Changes to a minibinder against a Burkholderia lata peptidase C39-like protein

The surface that the binder covered on its target, a peptidase C39-like domain-containing protein from Burkholderia lata, ran from a helix rich in leucine and alanine, across several strands, to a loop rich in glycine and aspartate. All structures and binding outcomes here are predictions from a model of the interface, not measurements.

Target sequence: MADCNCPADLLTALTAAGVNAQILAGPLSAQDITNQLKNSRAIGVRIAWSSSNAHFVSVFGIYDTQTQGIWVDVGDPDVGGGVGTTSLDALKANYRSGGGVWTHTYLTA

Starting binder sequence: QIIYRSKGGGEKDGINLEKLILLLIAEAAQYEDDEKQVKKLKKAIDNVLKRLGVKEDEIVPFKGKKIKAKDLKEAAEKYYYKLKQ

Predicted starting complex, target first:
């Protein structure tokens, strides 16, 4: 029984921090991400590499590069520097080494 | 081309920054080794402020108070340990 940063764990932590949040299964579309950010709502994201290896990151920016797809600013406390930019496609299905997959979304209010 | 990025600090726009900082704290709190996570959290906060163009002396809201952006790292550390209790 691996402990894997279960989907509810971030929701519990956000509630304790005074952030009202809603958990959804799966990733958001670029349009949904844009709508959240336009409403001043950063987005929580759960990435899983396996049943026992998951991490939480945040999305706080989105860009249309016109030629190389949609890219996002990612806050990731588990990497050096804590901030990066990746394509939305990679965030959804191939995040960092090992091919992490976006399993859950945390809408903040 | 930027579609949207969370707004920087400032009284009218500080809510977006505050929620991003709180989200980063909550995420860091999910890992073990508190000292390591606080170090990473502070670096992430510095880089977020830099990327958003938030100046050190800019006044931003955090947990019901208004503080200078340069003080966010210490405020976040304090709140991180509050969550871990």
């Amino acid at each position: 029984m691996a402990d894997c940063n279960c989907p509810a764990d971030l929701l519990t932590a956000l509630t304790a921090a005074g952030v009202n949040a809603q958990i959804l299964a799966g990733p958001l579309s670029a349009q949904d991400i844009t709508n959240q950010l336009k409403n001043s709502r950063a987005i929580g994201v759960r990435i899983a590499w396996s049943s026992s290896n998951a991490h939480f990151v945040s999305v706080f920016g989105i860009y249309d590069t016109q030629t190389q797809g949609i890219w996002v600013d990612v806050g990731d406390p588990d990497v050096g520097g804590g901030v990066g930019t990746t394509s939305l496609d990679a965030l959804k299905a191939n995040y960092r080494s090992g091919g992490g997959v976006w399993t859950h979304t945390y809408l903040t209010a | 081309q930027i579609i949207y990025r969370s707004k920087g600090g400032g009284e009218k726009d500080g809510i977006n920054l505050e929620k991003l900082i709180l989200l980063l704290i909550a995420e860091a709190a999910q890992y073990e080794d508190d000292e390591k996570q606080v170090k990473k959290l502070k670096k992430a906060i510095d880089n977020v402020l830099k990327r958003l163009g938030v100046k050190e002396d800019e006044i931003v809201p955090f947990k019901g108070k208004k503080i200078k952006a340069k003080d966010l790292k210490e405020a976040a550390e304090k709140y991180y340990y509050k969550l871990k209790q």

At the start, the binder's first strand paired with the target backbone at I62. Its first helix lay across target L10, L14, A42 and F56, its second ran along the target loop from P77 to G82 and on to F60, and its third reached target A16 and A17. This design served as the first lead. Every change below is to a binder residue.

Trial 1. K43→E replaced a second-helix lysine that rested against target G81. The model suggested that this could make the binder far more potent than the starting design. The glutamate hydrogen-bonded to the backbone of G81, while binder E27 and Q37 gained contacts with target P77. A carboxylate can accept a bond from a backbone NH, which lysine cannot, and this may have helped seat the loop. The change was kept.

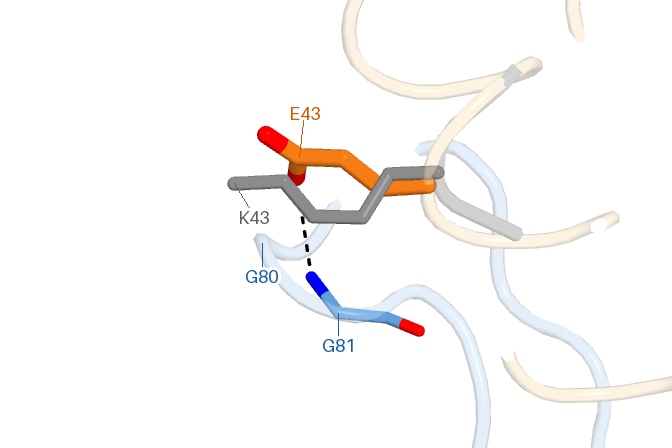
K43→E beside target G80 and G81, with the old side chain gray, the new one orange and target residues blue. In every panel, a dashed line is a polar contact in that particular model; the text goes by what most predictions agree on, which may be fewer bonds.

Trial 2. L23→M altered a first-helix leucine that lay against target L14, A42, G44 and S58. With methionine there, the complex was predicted to be more stable than with the current lead. The new residue still touched L14 and A42 but exchanged the others for target I43 and T108. Its longer, flexible chain probably fitted this largely nonpolar site better than branched leucine. The change was carried forward, although binder E43 had lost its new hydrogen bond.

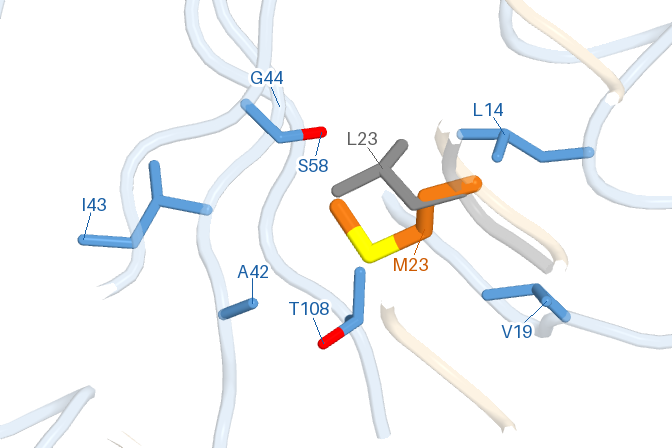
L23→M among target L14, A42, I43, G44, S58 and T108.

Trial 3. E32→F changed a loop glutamate that had no steady contact with the target. Introducing it gave much looser predicted binding, and the current lead stood. The phenylalanine found no steady partner either, while elsewhere binder N16 lost target S40 and binder K19 lost target V19. An exposed aromatic ring may have disturbed the loop, but the contacts at this position did not explain the result.

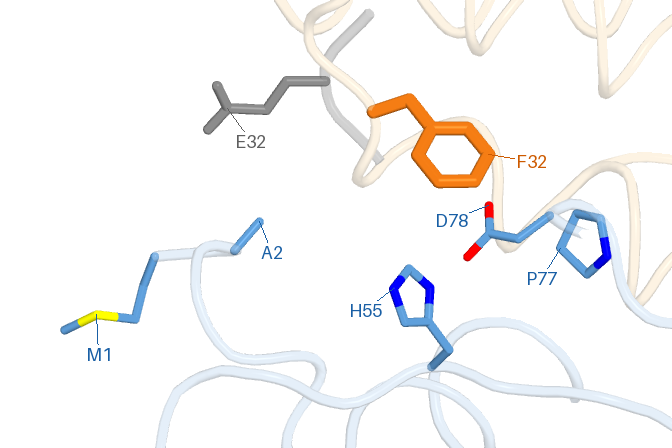
E32→F with target M1, A2, H55, P77 and D78.

Trial 4. Y4→V replaced a first-strand tyrosine that leaned on target K38 and paired, backbone to backbone, with target I62. In summary, predicted binding moved in neither direction, so the current lead was retained. Valine preserved both interactions and added side-chain contact with target L37 and I62. Strand pairing uses main-chain atoms, which probably explains why the ring was dispensable.

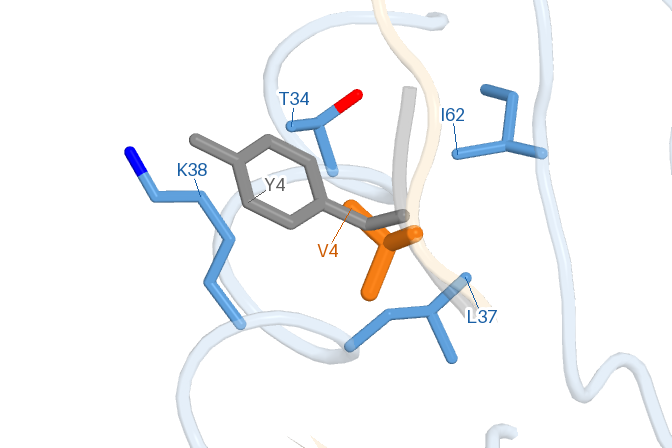
Y4→V near target T34, L37, K38 and I62.

Trial 5. Y4→H + E27→M changed the same tyrosine and a first-helix glutamate that touched target L10, F56, V57 and P77 and hydrogen-bonded to target S58. When modeled, the pair appeared to leave binding about where the current lead had it, and neither was adopted. Histidine maintained the tyrosine's contacts, and methionine touched the same residues as glutamate without the hydrogen bond. Nonpolar contact may have compensated for that bond, though the two changes could also have offset each other.

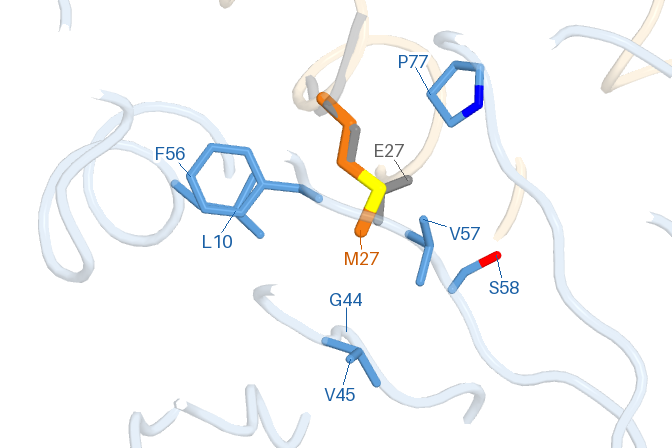
E27→M among target L10, F56, V57, S58 and P77.

Trial 6. A26→K lengthened a first-helix alanine that sat against target A13 and L14. The prediction was a binder far less potent than the current lead, which stayed in place. The lysine reached target D9 and L10 and still touched A13, but it lost L14. The whole binder shifted, and its M23 came away from target L14 and T108. The two helices probably met too closely here to admit a long side chain.

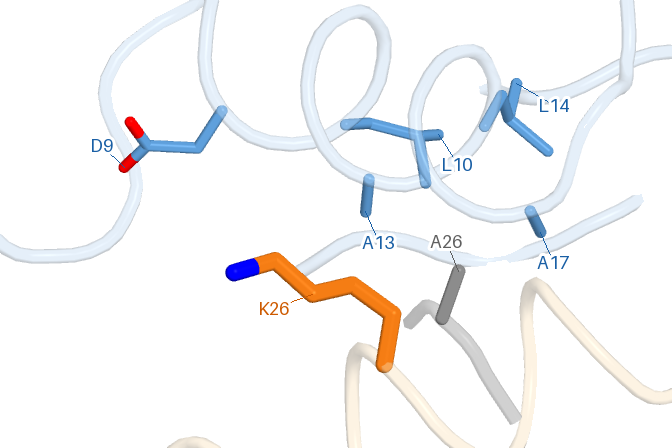
A26→K facing target D9, L10, A13 and L14.

Trial 7. I2→R + L24→F altered a first-strand isoleucine that only grazed target I62 and Y63, and a first-helix leucine lying on target G75. With both, the complex was expected to be less stable, so the current lead remained. Arginine merely brushed target Y63 and D64, and phenylalanine stayed on G75. Binder E27, A28 and Y31 lost contact with target L10, P77 and D78, respectively. The larger ring may have nudged the helix away, but its effect could not be separated from the arginine's.

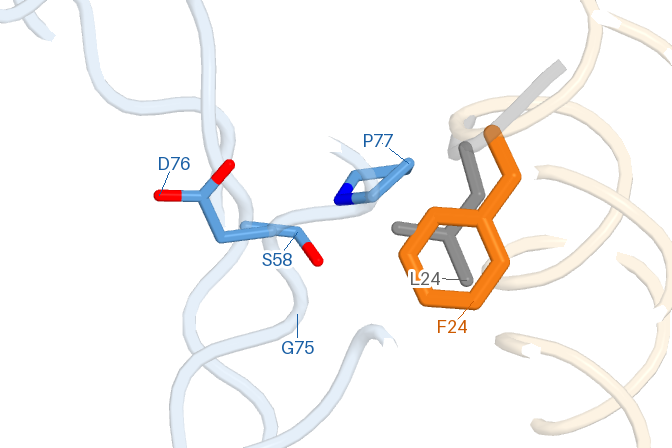
L24→F beside target S58, G75, D76 and P77.

Trial 8. M23→Y put an aromatic residue where methionine nestled among target L14, A42, I43 and T108. Far looser binding was predicted than for the current lead, and methionine was retained. The model could not place this binder reliably, so no new contacts could be assigned. A site that accommodated leucine and methionine plausibly lacked room for a rigid ring with a polar tip.

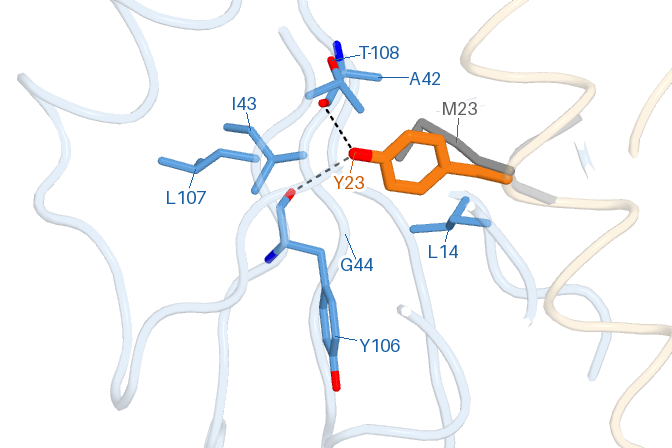
M23→Y with target L14, A42, I43, G44 and T108.

Trial 9. E27→Q + N47→I changed the glutamate bonded to target S58 and a second-helix asparagine in faint contact with target V74, G81, V83 and G84. Taken together, they sent predicted binding sharply downward from the current lead and were dropped. Glutamine kept the S58 bond and added another to the backbone of target V57, but lost target P77. Isoleucine settled against G81 and V83, while binder Q37 and A44 lost their hold on the target loop. That loop may have been unseated, though neither change could be singled out. Loss of charge alone was a doubtful explanation, since uncharged methionine had been tolerated at position 27 in trial 5.

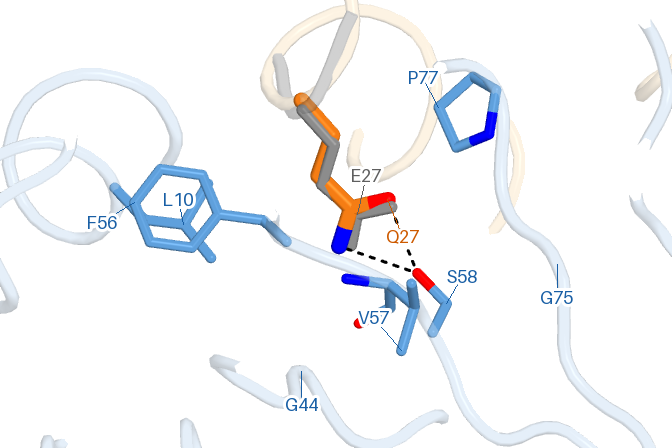
E27→Q among target L10, F56, V57, S58 and P77.

Trial 10. K40→W replaced a second-helix lysine that formed a salt bridge with target D78 and hydrogen-bonded to its backbone. In the model, this appeared to impair binding severely, and the current lead was unchanged. Tryptophan bonded to the backbone of target D76 and lay against D76, P77 and G82, but the salt bridge was gone, as was the bond from binder Q37 to P77. A slender, positively charged chain probably suited this acidic loop better than a bulky ring.

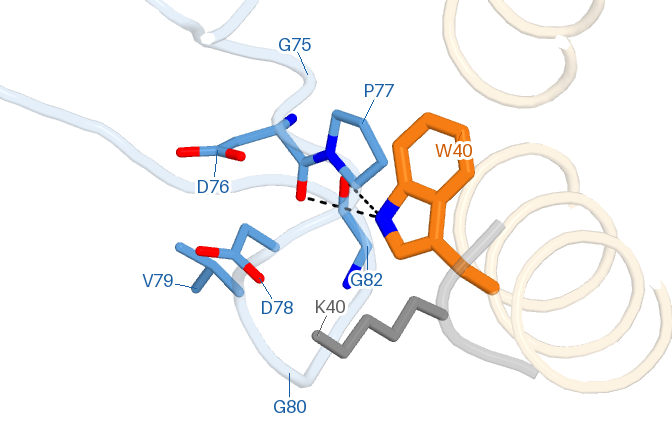
K40→W against target D76, P77, D78 and G82.

Trial 11. E32→R reversed the charge of the loop glutamate that had no steady target partner. The resulting binder was predicted to be about as potent as the current lead, and the change was not taken up. Arginine touched target M1, at the very start of the chain, to no evident benefit. Alongside trial 3, this suggested that the position accepted either charge more readily than an aromatic hydrophobe.

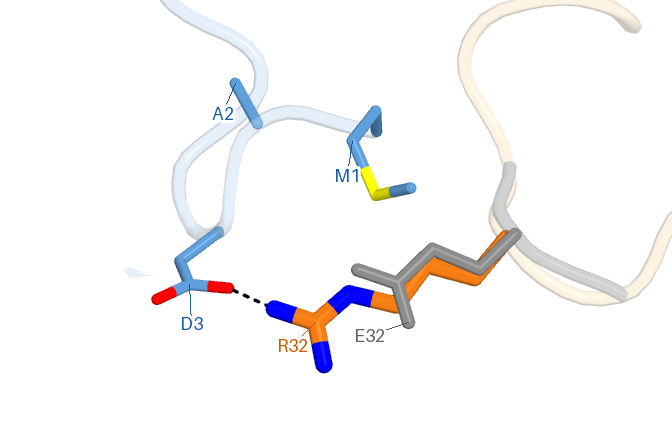
E32→R near target M1, A2 and D3.

Trial 12. A26→W placed tryptophan where alanine met target A13 and L14. Once the binder acquired it, the computed complex was much less stable, and the current lead was kept. The ring spread over target D9, L10, A13 and F56 but lost L14, while binder M23 lost target T108 and binder E27 lost target L10. Lysine had fared similarly despite very different chemistry, so size was the likely problem.

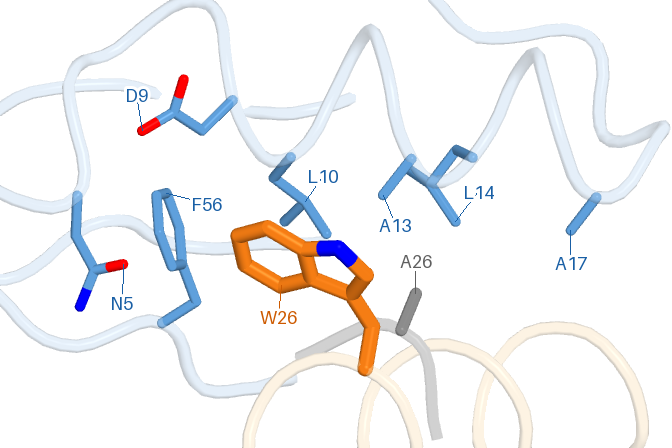
A26→W facing target D9, L10, A13, L14 and F56.

Trial 13. Y4→H + A44→V changed the tyrosine beside target K38 and I62, and a second-helix alanine touching target G80. Introducing both gave tighter predicted binding than the current lead, and both were carried forward. Histidine preserved the strand pairing but gave up K38, while valine met target G82 and V83. The valine may have filled space against the loop, a reading consistent with the neutral outcomes of earlier trials involving position 4. Neither change was tried alone, however, so the gain belonged to the pair.

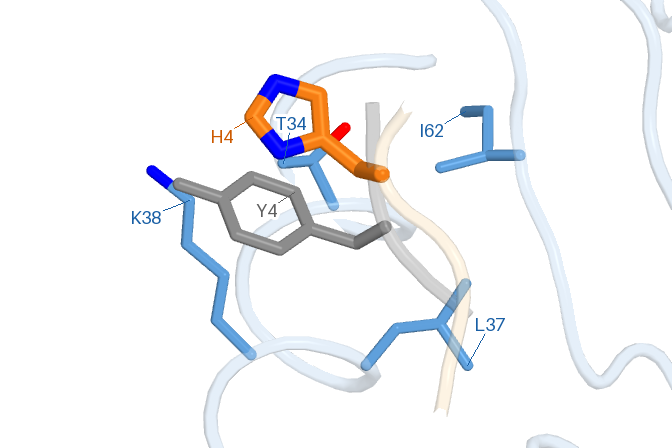
Y4→H near target T34, L37, K38 and I62.

Trial 14. K40→R + Y79→H altered the lysine, which now lay along target P77, V79 and G81 and bonded to the G81 backbone, and a third-helix tyrosine resting on target A17. The net direction of predicted binding was downward, so the current lead held. Arginine stayed on the loop but bonded instead to the backbones of target D76 and D78. Histidine made no steady contact, and binder K63 lost its bond to the A17 backbone. Either the weakened hold on A17 or the rearranged loop bonds could have been responsible.

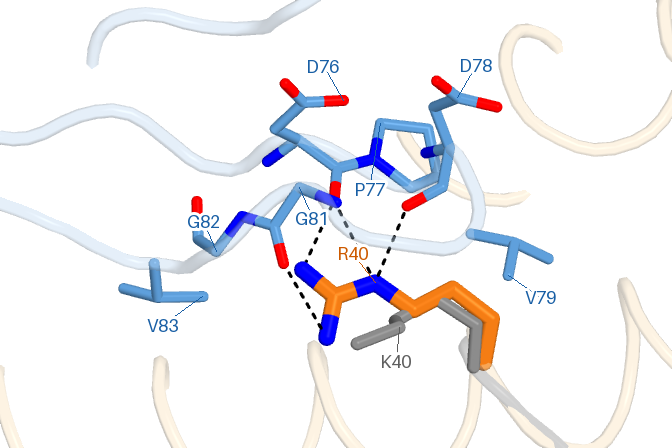
K40→R along target D76, P77, D78, V79 and G81.

Trial 15. K12→A + L20→M changed a loop lysine whose backbone bonded to target S40, and a first-helix leucine touching target A42 and F60. As modeled, the pair appeared to impair binding greatly relative to the current lead, and it was discarded. Alanine preserved the backbone bond. Methionine kept F60 but lost A42, and binder L24 came off target G75. Leucine's branched shape may have braced the helix better, although a cost from removing the lysine could not be excluded.

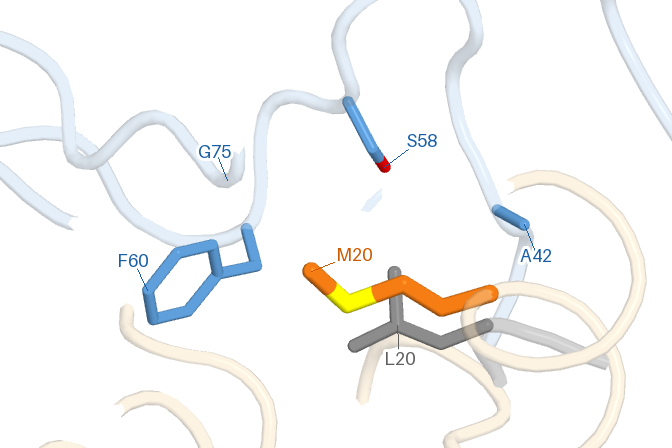
L20→M among target A42, S58, F60 and G75.

Trial 16. R51→Q replaced a second-helix arginine that lay on target F60, formed a salt bridge with target D73 and hydrogen-bonded to target T85. The prediction left the binder about as potent as the current lead, so arginine stayed. Glutamine still touched F60 and hydrogen-bonded to D73, though it lost the T85 bond. A neutral hydrogen-bond donor apparently served about as well as a charged one.

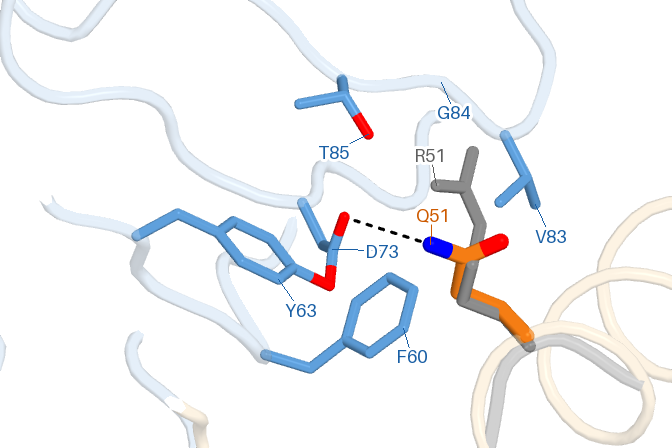
R51→Q beside target F60, D73 and T85.

The best design overall came from trial 13. It carried Y4→H + L23→M + K43→E + A44→V, had a confidently modeled interface, and was predicted to bind far better than the starting design.

Final binder sequence: QIIHRSKGGGEKDGINLEKLILMLIAEAAQYEDDEKQVKKLKEVIDNVLKRLGVKEDEIVPFKGKKIKAKDLKEAAEKYYYKLKQ

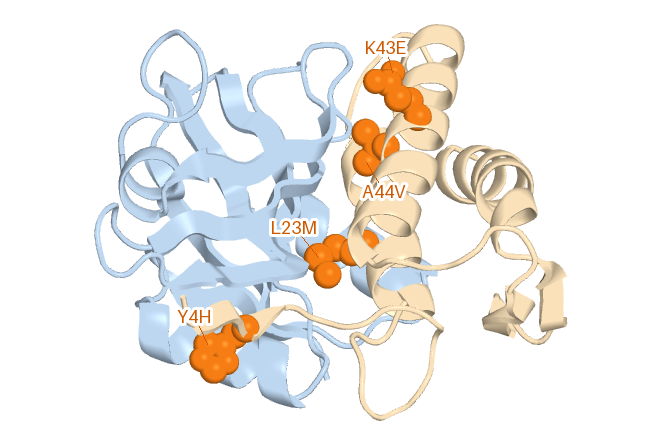
The whole final complex, with the target pale blue, the binder pale orange and side chains that differ from the start as orange spheres.

For this target, the predictions favored a closely fitted first helix in the binder: flexible, nonpolar methionine at 23 against target L14, A42 and I43, and small alanine at 26 against target A13 and L14. Leucines at 20 and 24 and glutamate at 27 completed that face, although these were varied only in pairs. Along the target loop from P77 to V83, the predictions favored lysine at 40 and glutamate at 43, even though the latter had no steady target contact in the final model. Valine at 44 was favored in combination with histidine at 4.

Position 4 supplied backbone pairing with target I62 and tolerated different side chains, while position 51 accepted either arginine or glutamine facing target D73. The predictions argued most strongly against long or bulky residues at 26 and the aromatic rings tried at 23, 32 and 40, even where the larger side chain touched more of the target.